Binder design against a pyridoxamine 5'-phosphate oxidase-related protein

The target is a pyridoxamine 5'-phosphate oxidase-related FMN-binding protein from Bacillota.

Target sequence: MDEVLKFLQDNPVFYLATVDGNAPKVRPFGFVMAYQNKLCFCTSNQKDVYKQMKANPSIEISTASPKGEWLRLSGKAVFVTSRDSKKAALDAMPSLRKMYSEDDTIYEIFAIEQGEATFYSFGGAPRSVKF

Starting minibinder, the first template: GEIIKISASEMKKILKEYFKFENEKQLIDQGKVLLKLAILFVDKNAEATVKYDDNGIESLEEDGTTKEEFIKKLRLVIKLYNEDYPYI

A model of the two together, with the target as the first chain:
Amino acid sequence: MDEVLKFLQDNPVFYLATVDGNAPKVRPFGFVMAYQNKLCFCTSNQKDVYKQMKANPSIEISTASPKGEWLRLSGKAVFVTSRDSKKAALDAMPSLRKMYSEDDTIYEIFAIEQGEATFYSFGGAPRSVKF
Amino acid sequence: GEIIKISASEMKKILKEYFKFENEKQLIDQGKVLLKLAILFVDKNAEATVKYDDNGIESLEEDGTTKEEFIKKLRLVIKLYNEDYPYI
Repeated sequence: MDEVLKFLQDNPVFYLATVDGNAPKVRPFGFVMAYQNKLCFCTSNQKDVYKQMKANPSIEISTASPKGEWLRLSGKAVFVTSRDSKKAALDAMPSLRKMYSEDDTIYEIFAIEQGEATFYSFGGAPRSVKF
Repeated sequence: GEIIKISASEMKKILKEYFKFENEKQLIDQGKVLLKLAILFVDKNAEATVKYDDNGIESLEEDGTTKEEFIKKLRLVIKLYNEDYPYI
């Protein structure tokens, strides 16, 4: 998990894929943290990405480094929203406090569960970790 | 700069065109986010004096912008927000 967290933090933005009925959807994301030993992300419950993950929790995240390395991270989105998880996210990225607070009704925190990360590079065999 | 006043009634009307809220507090919370994003959209370093209460925004001073221009920008930002601007 620590290796995945670092790769995502070192290679922003990263891209989050969700399922919308039978269609794939993908968008850039810029926030990740470790919270209670899970990789956690944030969004607003008013966005289509939230509604998509609530309807179908299957997600995949990808990003690449300038060195020609790239990551595929698959798993299930599980919302773990609480005052404490929101505070943790806002403490981790204080600029988000311009928009969100621990006490609002729109800020949501989700974890990736059943995570499987595969790291790729040119000239090397892929390597995988599960968490 | 021009002082822009958007009432809670105006904000509610605009937001309800794009979202379905479970309660009034969600609408207010979402409106605050979208106003802040709209202010920052043109100039990431923009500072604006914003007074926002339970009834809506009281005033916003932004150089070179009319109320009509700001509302157009707000509607664009709402559409982009559902396309995951600004990356969350």

All structures and effects described here come from computation, and none has been measured by experiment.

Design 1. Next to the template, the Q26L+D29Y+Y81F variant is predicted to bind the target far worse. In the template, Q26 and D29 of helix 2 hydrogen-bond to target T105, while Y81 of helix 3 hydrogen-bonds to target S44 and Y100. The variant has no reliable modelled pose, so its contacts are unknown. Replacing a carboxylate with a bulky ring and removing a hydroxyl could each be costly.

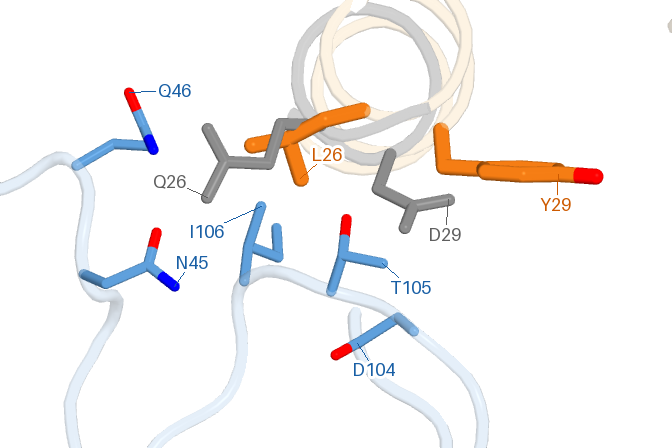
D29Y and Q26L laid onto the template's pose near target N45, Q46 and D104 to I106, with old side chains gray, new ones orange and target residues blue. Throughout, dashed lines are the polar contacts of just the one model drawn; a bond that most other predictions lack is treated as absent in the text.

Design 2. With F19Y+Q26A+L37M+D84K in place, the target is predicted to be engaged far worse than by the template. Binder F19 normally rests against target Q46, Q26 against T105, and L37 against M99. D84, in the binder's C-terminal loop, forms a salt bridge with target R27. The variant cannot be placed with confidence, but a lysine facing that arginine would turn attraction into repulsion.

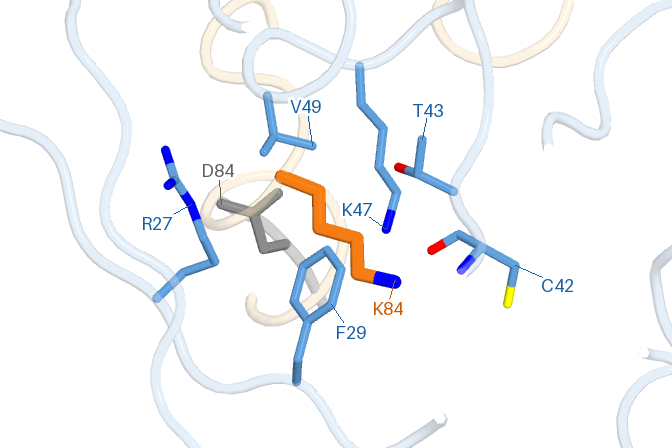
D84K laid onto the template's pose, near target R27, K47 and V49.

Design 3. The complex with the binder bearing V33F+Y81W+Y85R is likely tighter than with the template. Binder F33 meets the same target residues as the valine, M99, Y100 and I106, with a larger nonpolar surface. W81 gives up the tyrosine's hydrogen bonds and lies against target S44, Q46 and K47. Position 85 goes from grazing target K47 to having no lasting contact. Elsewhere, binder Q26 gains a hydrogen bond to target N45, and binder Q30 loses one to S44. The larger rings may fill the interface better, though neither is tested alone. This design becomes the template.

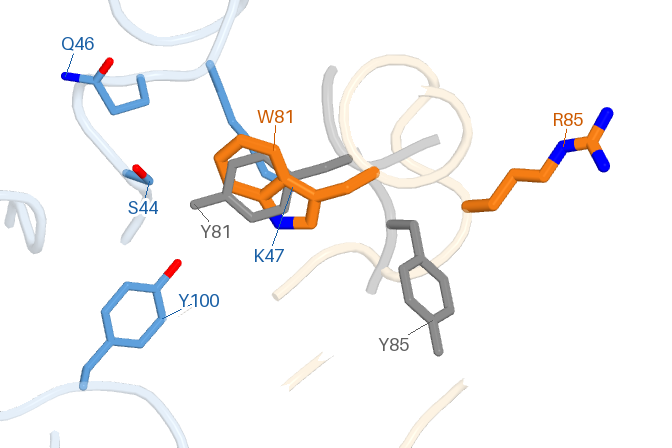
Y81W and Y85R beside target S44, Q46, K47 and Y100.

Design 4. The K36S+W81E+D84Q+I88S variant is predicted to engage the target much less strongly than the template does. In the template, K36 lies along target M99, D84 now pairs with target K47, and the terminal I88 touches target L96. No dependable pose emerges. The mutations remove a large ring, neutralize a paired charge and shorten nonpolar contacts, so several losses probably add up.

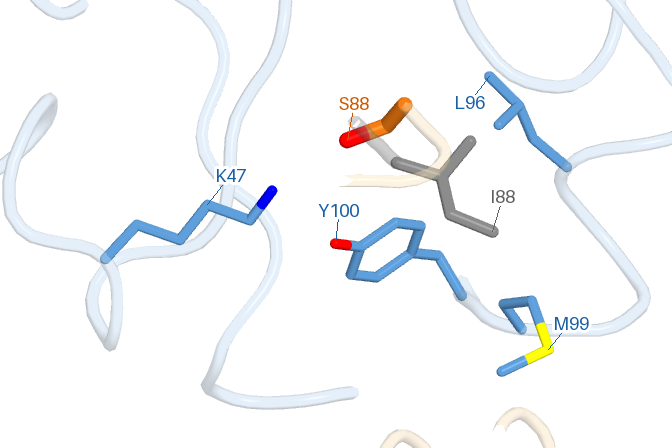
I88S laid onto the template's pose, near target K47, L96, M99 and Y100.

Design 5. For F21R+K25R+L37K+D84T, binding is expected to decrease sharply relative to the template. Binder F21 and L37 offer nonpolar surfaces to target Q46 and M99, and K25 hydrogen-bonds to the backbone of target D103. The variant's placement is uncertain. K25R preserves charge, but the other mutations put positive charges at hydrophobic positions and remove the acid paired with target K47, which makes them the likelier causes.

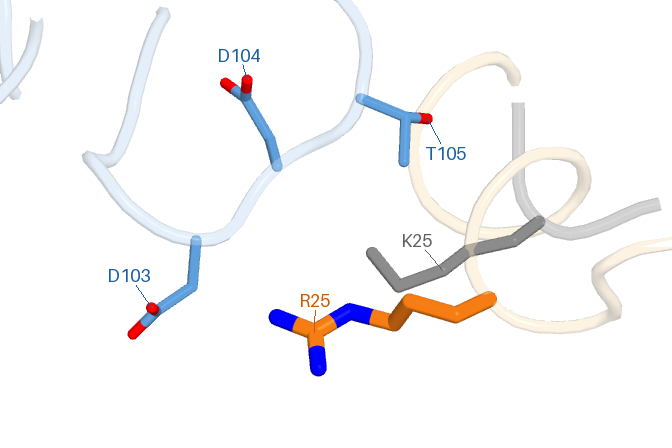
K25R beside target D103, D104 and T105.

Design 6. Compared with the template, F19K+K20N+I88T is predicted to bind far worse. Binder F19 sits against target Q46, which K20 only brushes. I88 touches target L96 and hydrogen-bonds through its backbone to target K47. The model finds no convincing arrangement for the variant. Threonine could keep that backbone bond, so lost hydrophobic surface at 19 and 88 is a more plausible explanation.

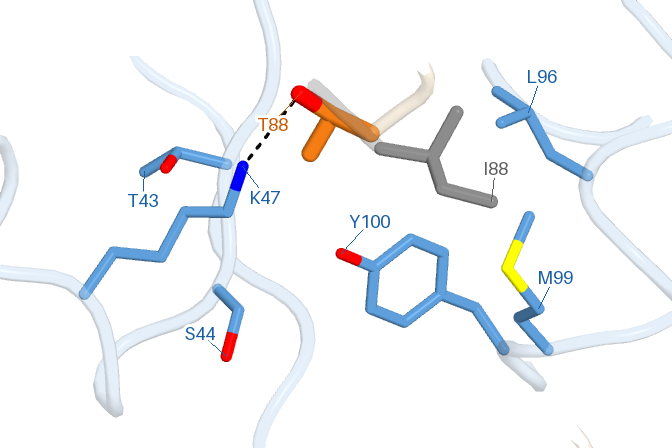
I88T among target S44, K47, L96, M99 and Y100.

Design 7. With F19M+Q26R+K36E in place, predicted engagement of the target is much poorer than with the template. The template's Q26 hydrogen-bonds to target N45 and Q46, while F19 and K36 lean on target Q46 and M99. There is no trustworthy pose to compare. Arginine is longer than glutamine and its side chain cannot accept hydrogen bonds, and glutamate at 36 would bring a negative charge toward the target's acidic D103 and D104 region. Either may contribute.

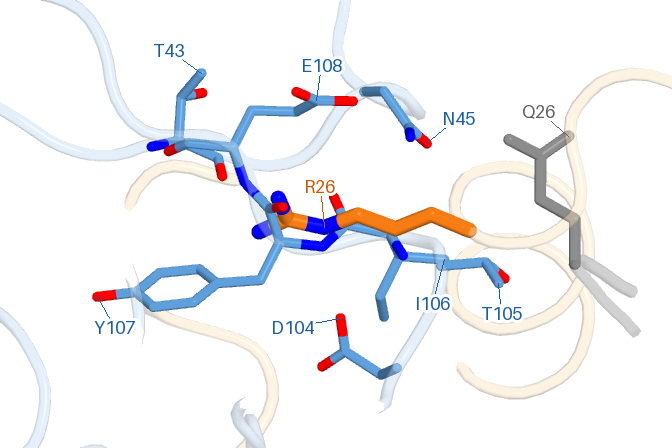
Q26R laid onto the template's pose, near target N45 and D104 to E108.

Design 8. The complex bearing D29L+K36R+Y87H is likely far looser than the template's. Binder D29 hydrogen-bonds to both the backbone and side chain of target T105, and Y87 covers target P28, F29 and G30. The variant's binding mode is unresolved. Leucine cannot make the aspartate's bonds, and histidine is a smaller, more polar ring than tyrosine. K36R, next to target M99, is chemically the mildest change.

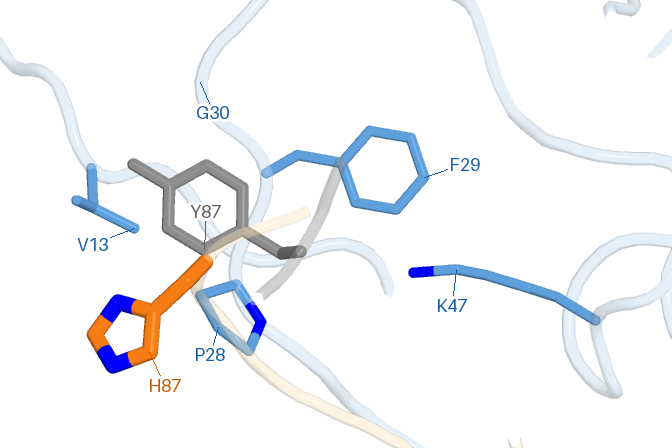
Y87H laid onto the template's pose, near target V13, P28, F29 and G30.

Design 9. The D29S+F33N+I39L+Y87F variant is predicted to engage the target far less strongly than the template does, and it has no credible pose. Serine shortens the side chain that reaches target T105, and asparagine puts a small polar group where F33 covers target M99, Y100 and I106. These seem more disruptive than removing the hydroxyl of binder Y87 or changing binder I39, which has no regular target contact.

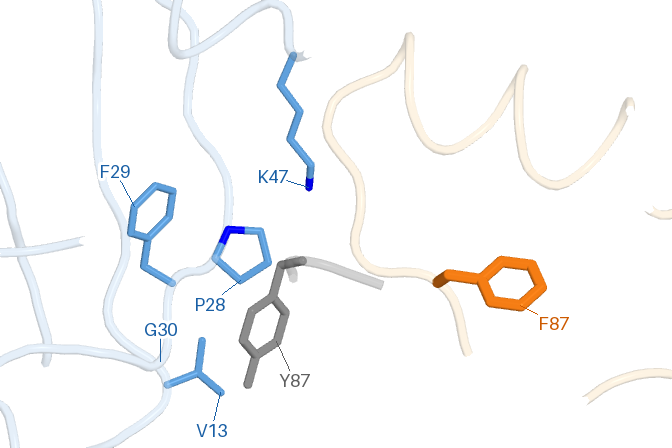
Y87F laid onto the template's pose, near target V13, P28, F29 and G30.

Design 10. With K20R+F21L+Q30E+L37F, binding is expected to fall far below that of the template. Binder F21 and Q30 both rest on target Q46, K20 is at its edge, and L37 meets target M99. The variant is not positioned reliably. Glutamate at 30 may be hard to bury without a positive partner, and a ring at 37 may crowd the methionine, but the effects cannot be separated.

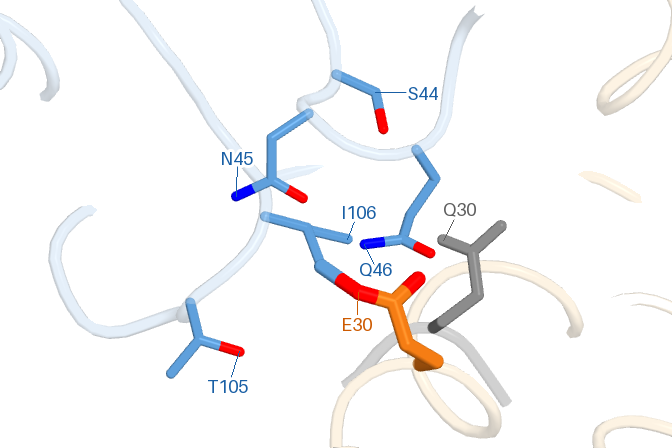
Q30E near target S44, N45, Q46, T105 and I106.

Design 11. Next to the template, D29N+F33L+D84L is predicted to bind much worse. Asparagine keeps the shape of D29 but replaces an acceptor oxygen with a donor group beside target T105. Leucine offers less surface than F33 to target M99, Y100 and I106, and at 84 it cannot form the salt bridge with target K47. With no firm pose, these remain chemical inferences.

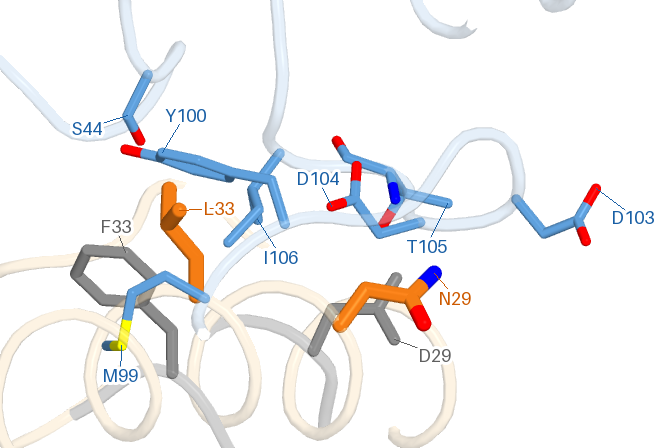
D29N and F33L laid onto the template's pose, near target M99, Y100, T105 and I106.

Design 12. With Q26E+Q30L+F33V+W81Y in place, the target is predicted to be engaged far more weakly than by the template. Two mutations restore the starting residues, shrinking the side chains that face target M99, Y100 and I106 and target S44, Q46 and K47. The others replace glutamines that contact target Q46. The starting design has a defined pose with V33 and Y81, whereas this variant has none, so the reversions are probably not the whole explanation.

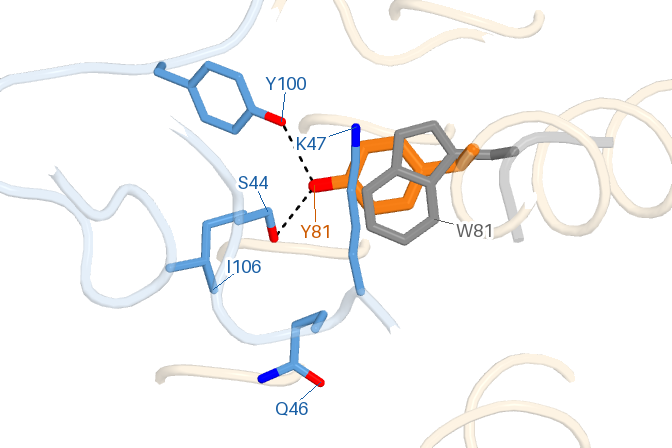
W81Y beside target S44, Q46, K47 and Y100.

Design 13. The complex with the binder bearing K13R+Q30L+L60I+R85P is likely tighter than with the template. Binder L30 keeps the glutamine's contact with target Q46 and also reaches I106, a suitable partner for a nonpolar side chain. P85 only skims target P28 and K47 but may stiffen the binder's terminal loop, while R13 and I60 make no sustained contact. Nearby, binder W81 and N82 gain hydrogen bonds to target K47 and D48, although Q26 loses those to N45 and Q46. L30, also present in design 12, is evidently acceptable in this setting. All four mutations pass into the new template.

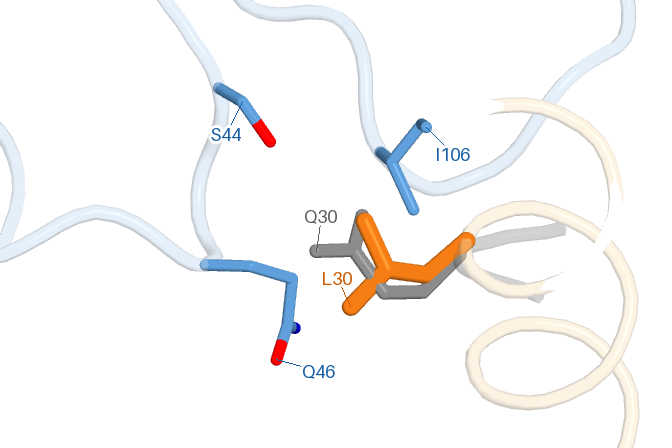
Q30L beside target S44, Q46 and I106.

Design 14. The K25R+D29L+K36A variant is predicted to engage the target much less strongly than the template does. Binder K25 and D29 normally grip the target's D103 to I106 loop, and K36 contacts target M99. No clear pose is obtained. Alanine removes most of the side chain at 36, and leucine again removes the hydrogen-bonding carboxylate at 29. The parallel with design 8 points to D29, without isolating it.

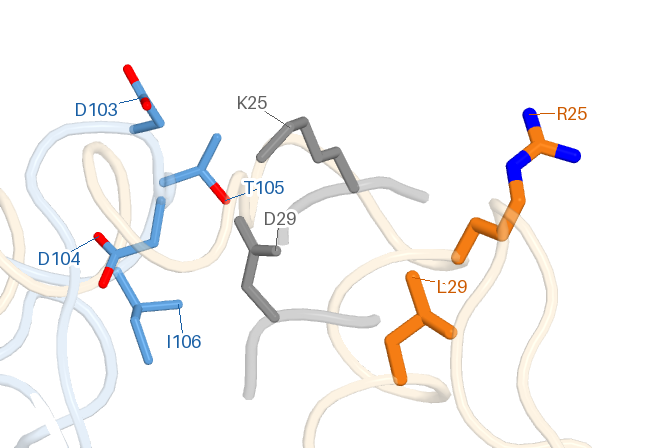
D29L and K25R laid onto the template's pose, near target D103 to I106.

Design 15. With S9E+E58Y+E62Q, binding is expected to increase relative to the template. Position 9 is in the binder's first helix, 58 and 62 are in its third strand, and none holds a contact with the target before or after. Binder Q26 now hydrogen-bonds to the backbone of target T105 in place of using its own backbone, while binder F21 and D29 ease away from target Q46 and I106. These shifts do not explain the gain, which may arise indirectly through the binder's fold or charge. This design becomes the template.

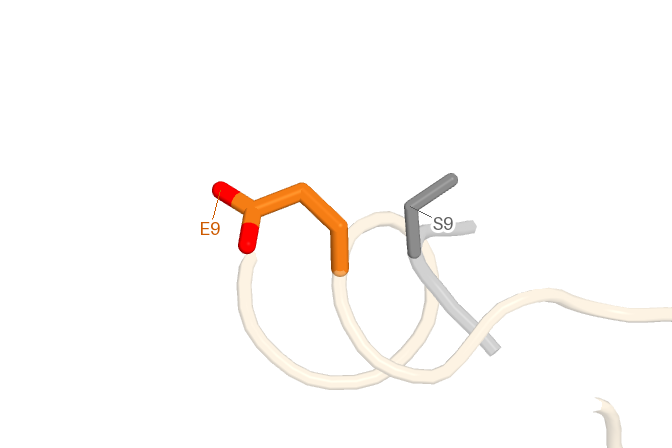
S9E, with no target residue close enough to be drawn.

Design 16. Compared with the template, F19L+F21Y+D29H+P86L is predicted to bind far worse. In the template, F19 lies on target Q46, F21 hardly reaches it, D29 bonds to target T105, and P86 sits against target V13 and P28. The variant's position is undetermined. Histidine may not reproduce the aspartate's bonding geometry, and replacing proline probably loosens the binder's terminal loop.

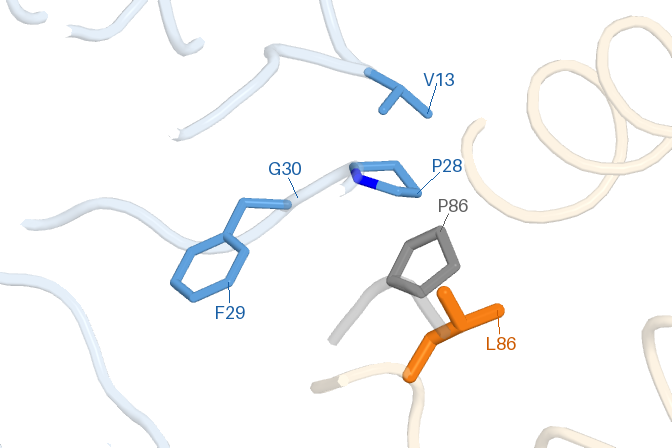
P86L near target V13, P28, F29 and G30.

Design 17. With F19Y+L30N+F33V+Y87L in place, predicted engagement is far poorer than with the template. Binder Y19 and N30 both retain contact with target Q46. V33, however, keeps only target I106 and loses M99 and Y100, while L87 keeps target G30 and loses F31 and M93. Binder L40, W81 and I88 pick up contacts with target K98, Y100 and M99, respectively, but apparently cannot compensate. The pattern suggests that aromatic rings at 33 and 87 span surfaces that smaller aliphatic groups cover poorly.

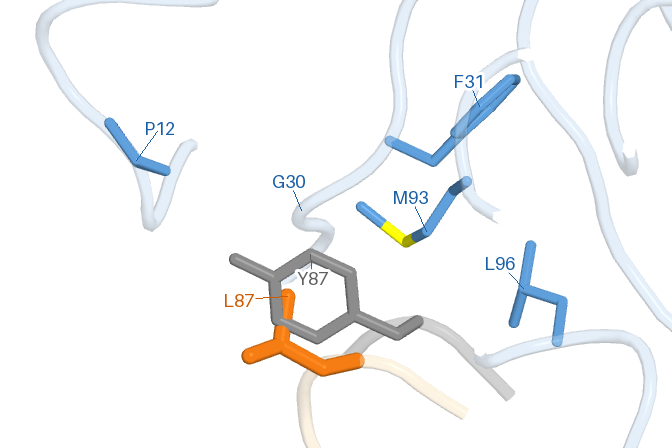
Y87L near target P12, G30, F31, M93 and L96.

Design 18. The complex bearing K20L+F21Y+D84L is likely much looser than the template's. Binder L20 gains a backbone hydrogen bond to target Q46, and Y21 loses its marginal contact there. L84 bonds through its backbone to target K47, but the aspartate's salt bridges to R27 and K47 and its contact with V49 disappear. Binder P86 also leaves target V13 and P28. Despite new contacts around target K98 and M99, losing the acid plausibly unseats part of the terminal loop.

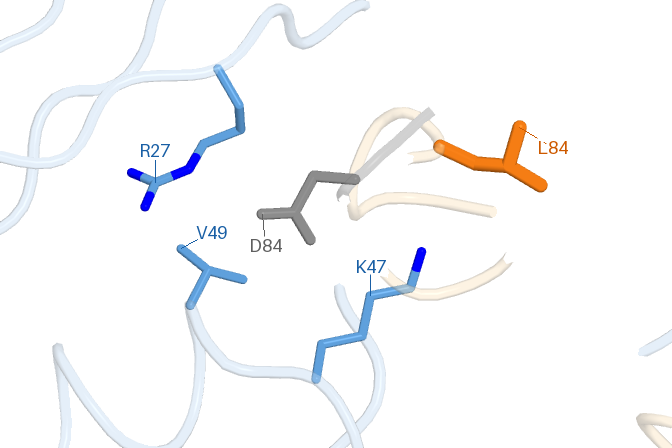
D84L beside target R27, K47 and V49.

Design 19. The F33Y+Y87R+I88W variant is predicted to engage the target far less strongly than the template does. Tyrosine adds a hydroxyl where F33 meets target M99, Y100 and I106, and arginine brings charge to the largely nonpolar target G30, F31 and M93. Tryptophan adds bulk at the terminus, whose backbone bonds to target K47 and Y100. No well-defined pose results, so crowding and buried polarity are only possible causes.

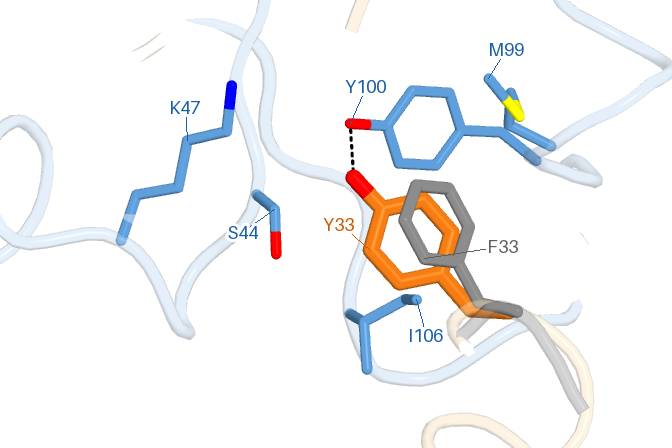
F33Y among target S44, K47, M99, Y100 and I106.

The best design overall is design 15, which carries S9E+K13R+Q30L+V33F+E58Y+L60I+E62Q+Y81W+Y85P relative to the start. It is predicted to bind far better than the starting design, and its interface is modelled with confidence.

Final sequence: GEIIKISAEEMKRILKEYFKFENEKQLIDLGKFLLKLAILFVDKNAEATVKYDDNGIYSIEQDGTTKEEFIKKLRLVIKLWNEDPPYI

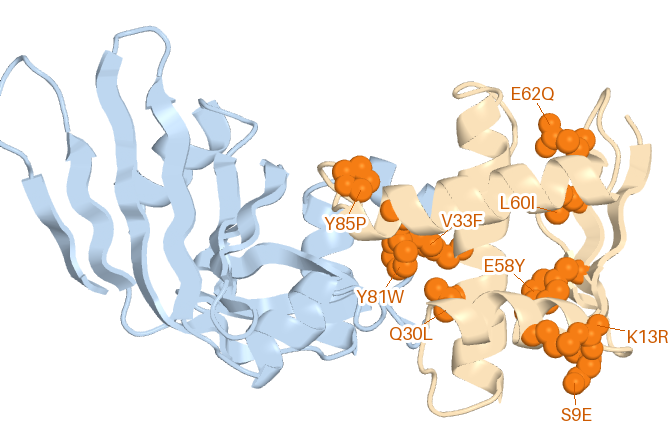
The whole final complex, with the target pale blue, the binder pale orange and side chains that differ from the start as orange spheres.

The predictions favor a binder that holds this target with helix 2 on one side and the end of helix 3 and the terminal loop on the other. On helix 2, they favor phenylalanine at 33 against target M99, Y100 and I106, with L37 and the long side chain of K36 beside target M99. The target's D103 to T105 loop calls for hydrogen-bonding partners, supplied by binder K25, Q26 and D29. Binder F19, L30 and W81 present nonpolar surfaces around target Q46, and binder N82 bonds to target D48.

In the terminal loop, the favored residues are aspartate at 84 for target R27 and K47, proline at 86 for target V13 and P28, and tyrosine at 87 for target G30, F31 and M93. Binder I88 completes the interface with backbone bonds to target K47 and Y100.

Every design that replaces D29, D84, Y87 or I88 is predicted to bind far worse, as is every design that replaces F33. Because mutations always come in groups, these are trends and do not establish the effect of any single residue. They argue against removing either aspartate, shrinking the aromatic side chains at 33, 81 and 87, or adding charge where the binder covers nonpolar target surface.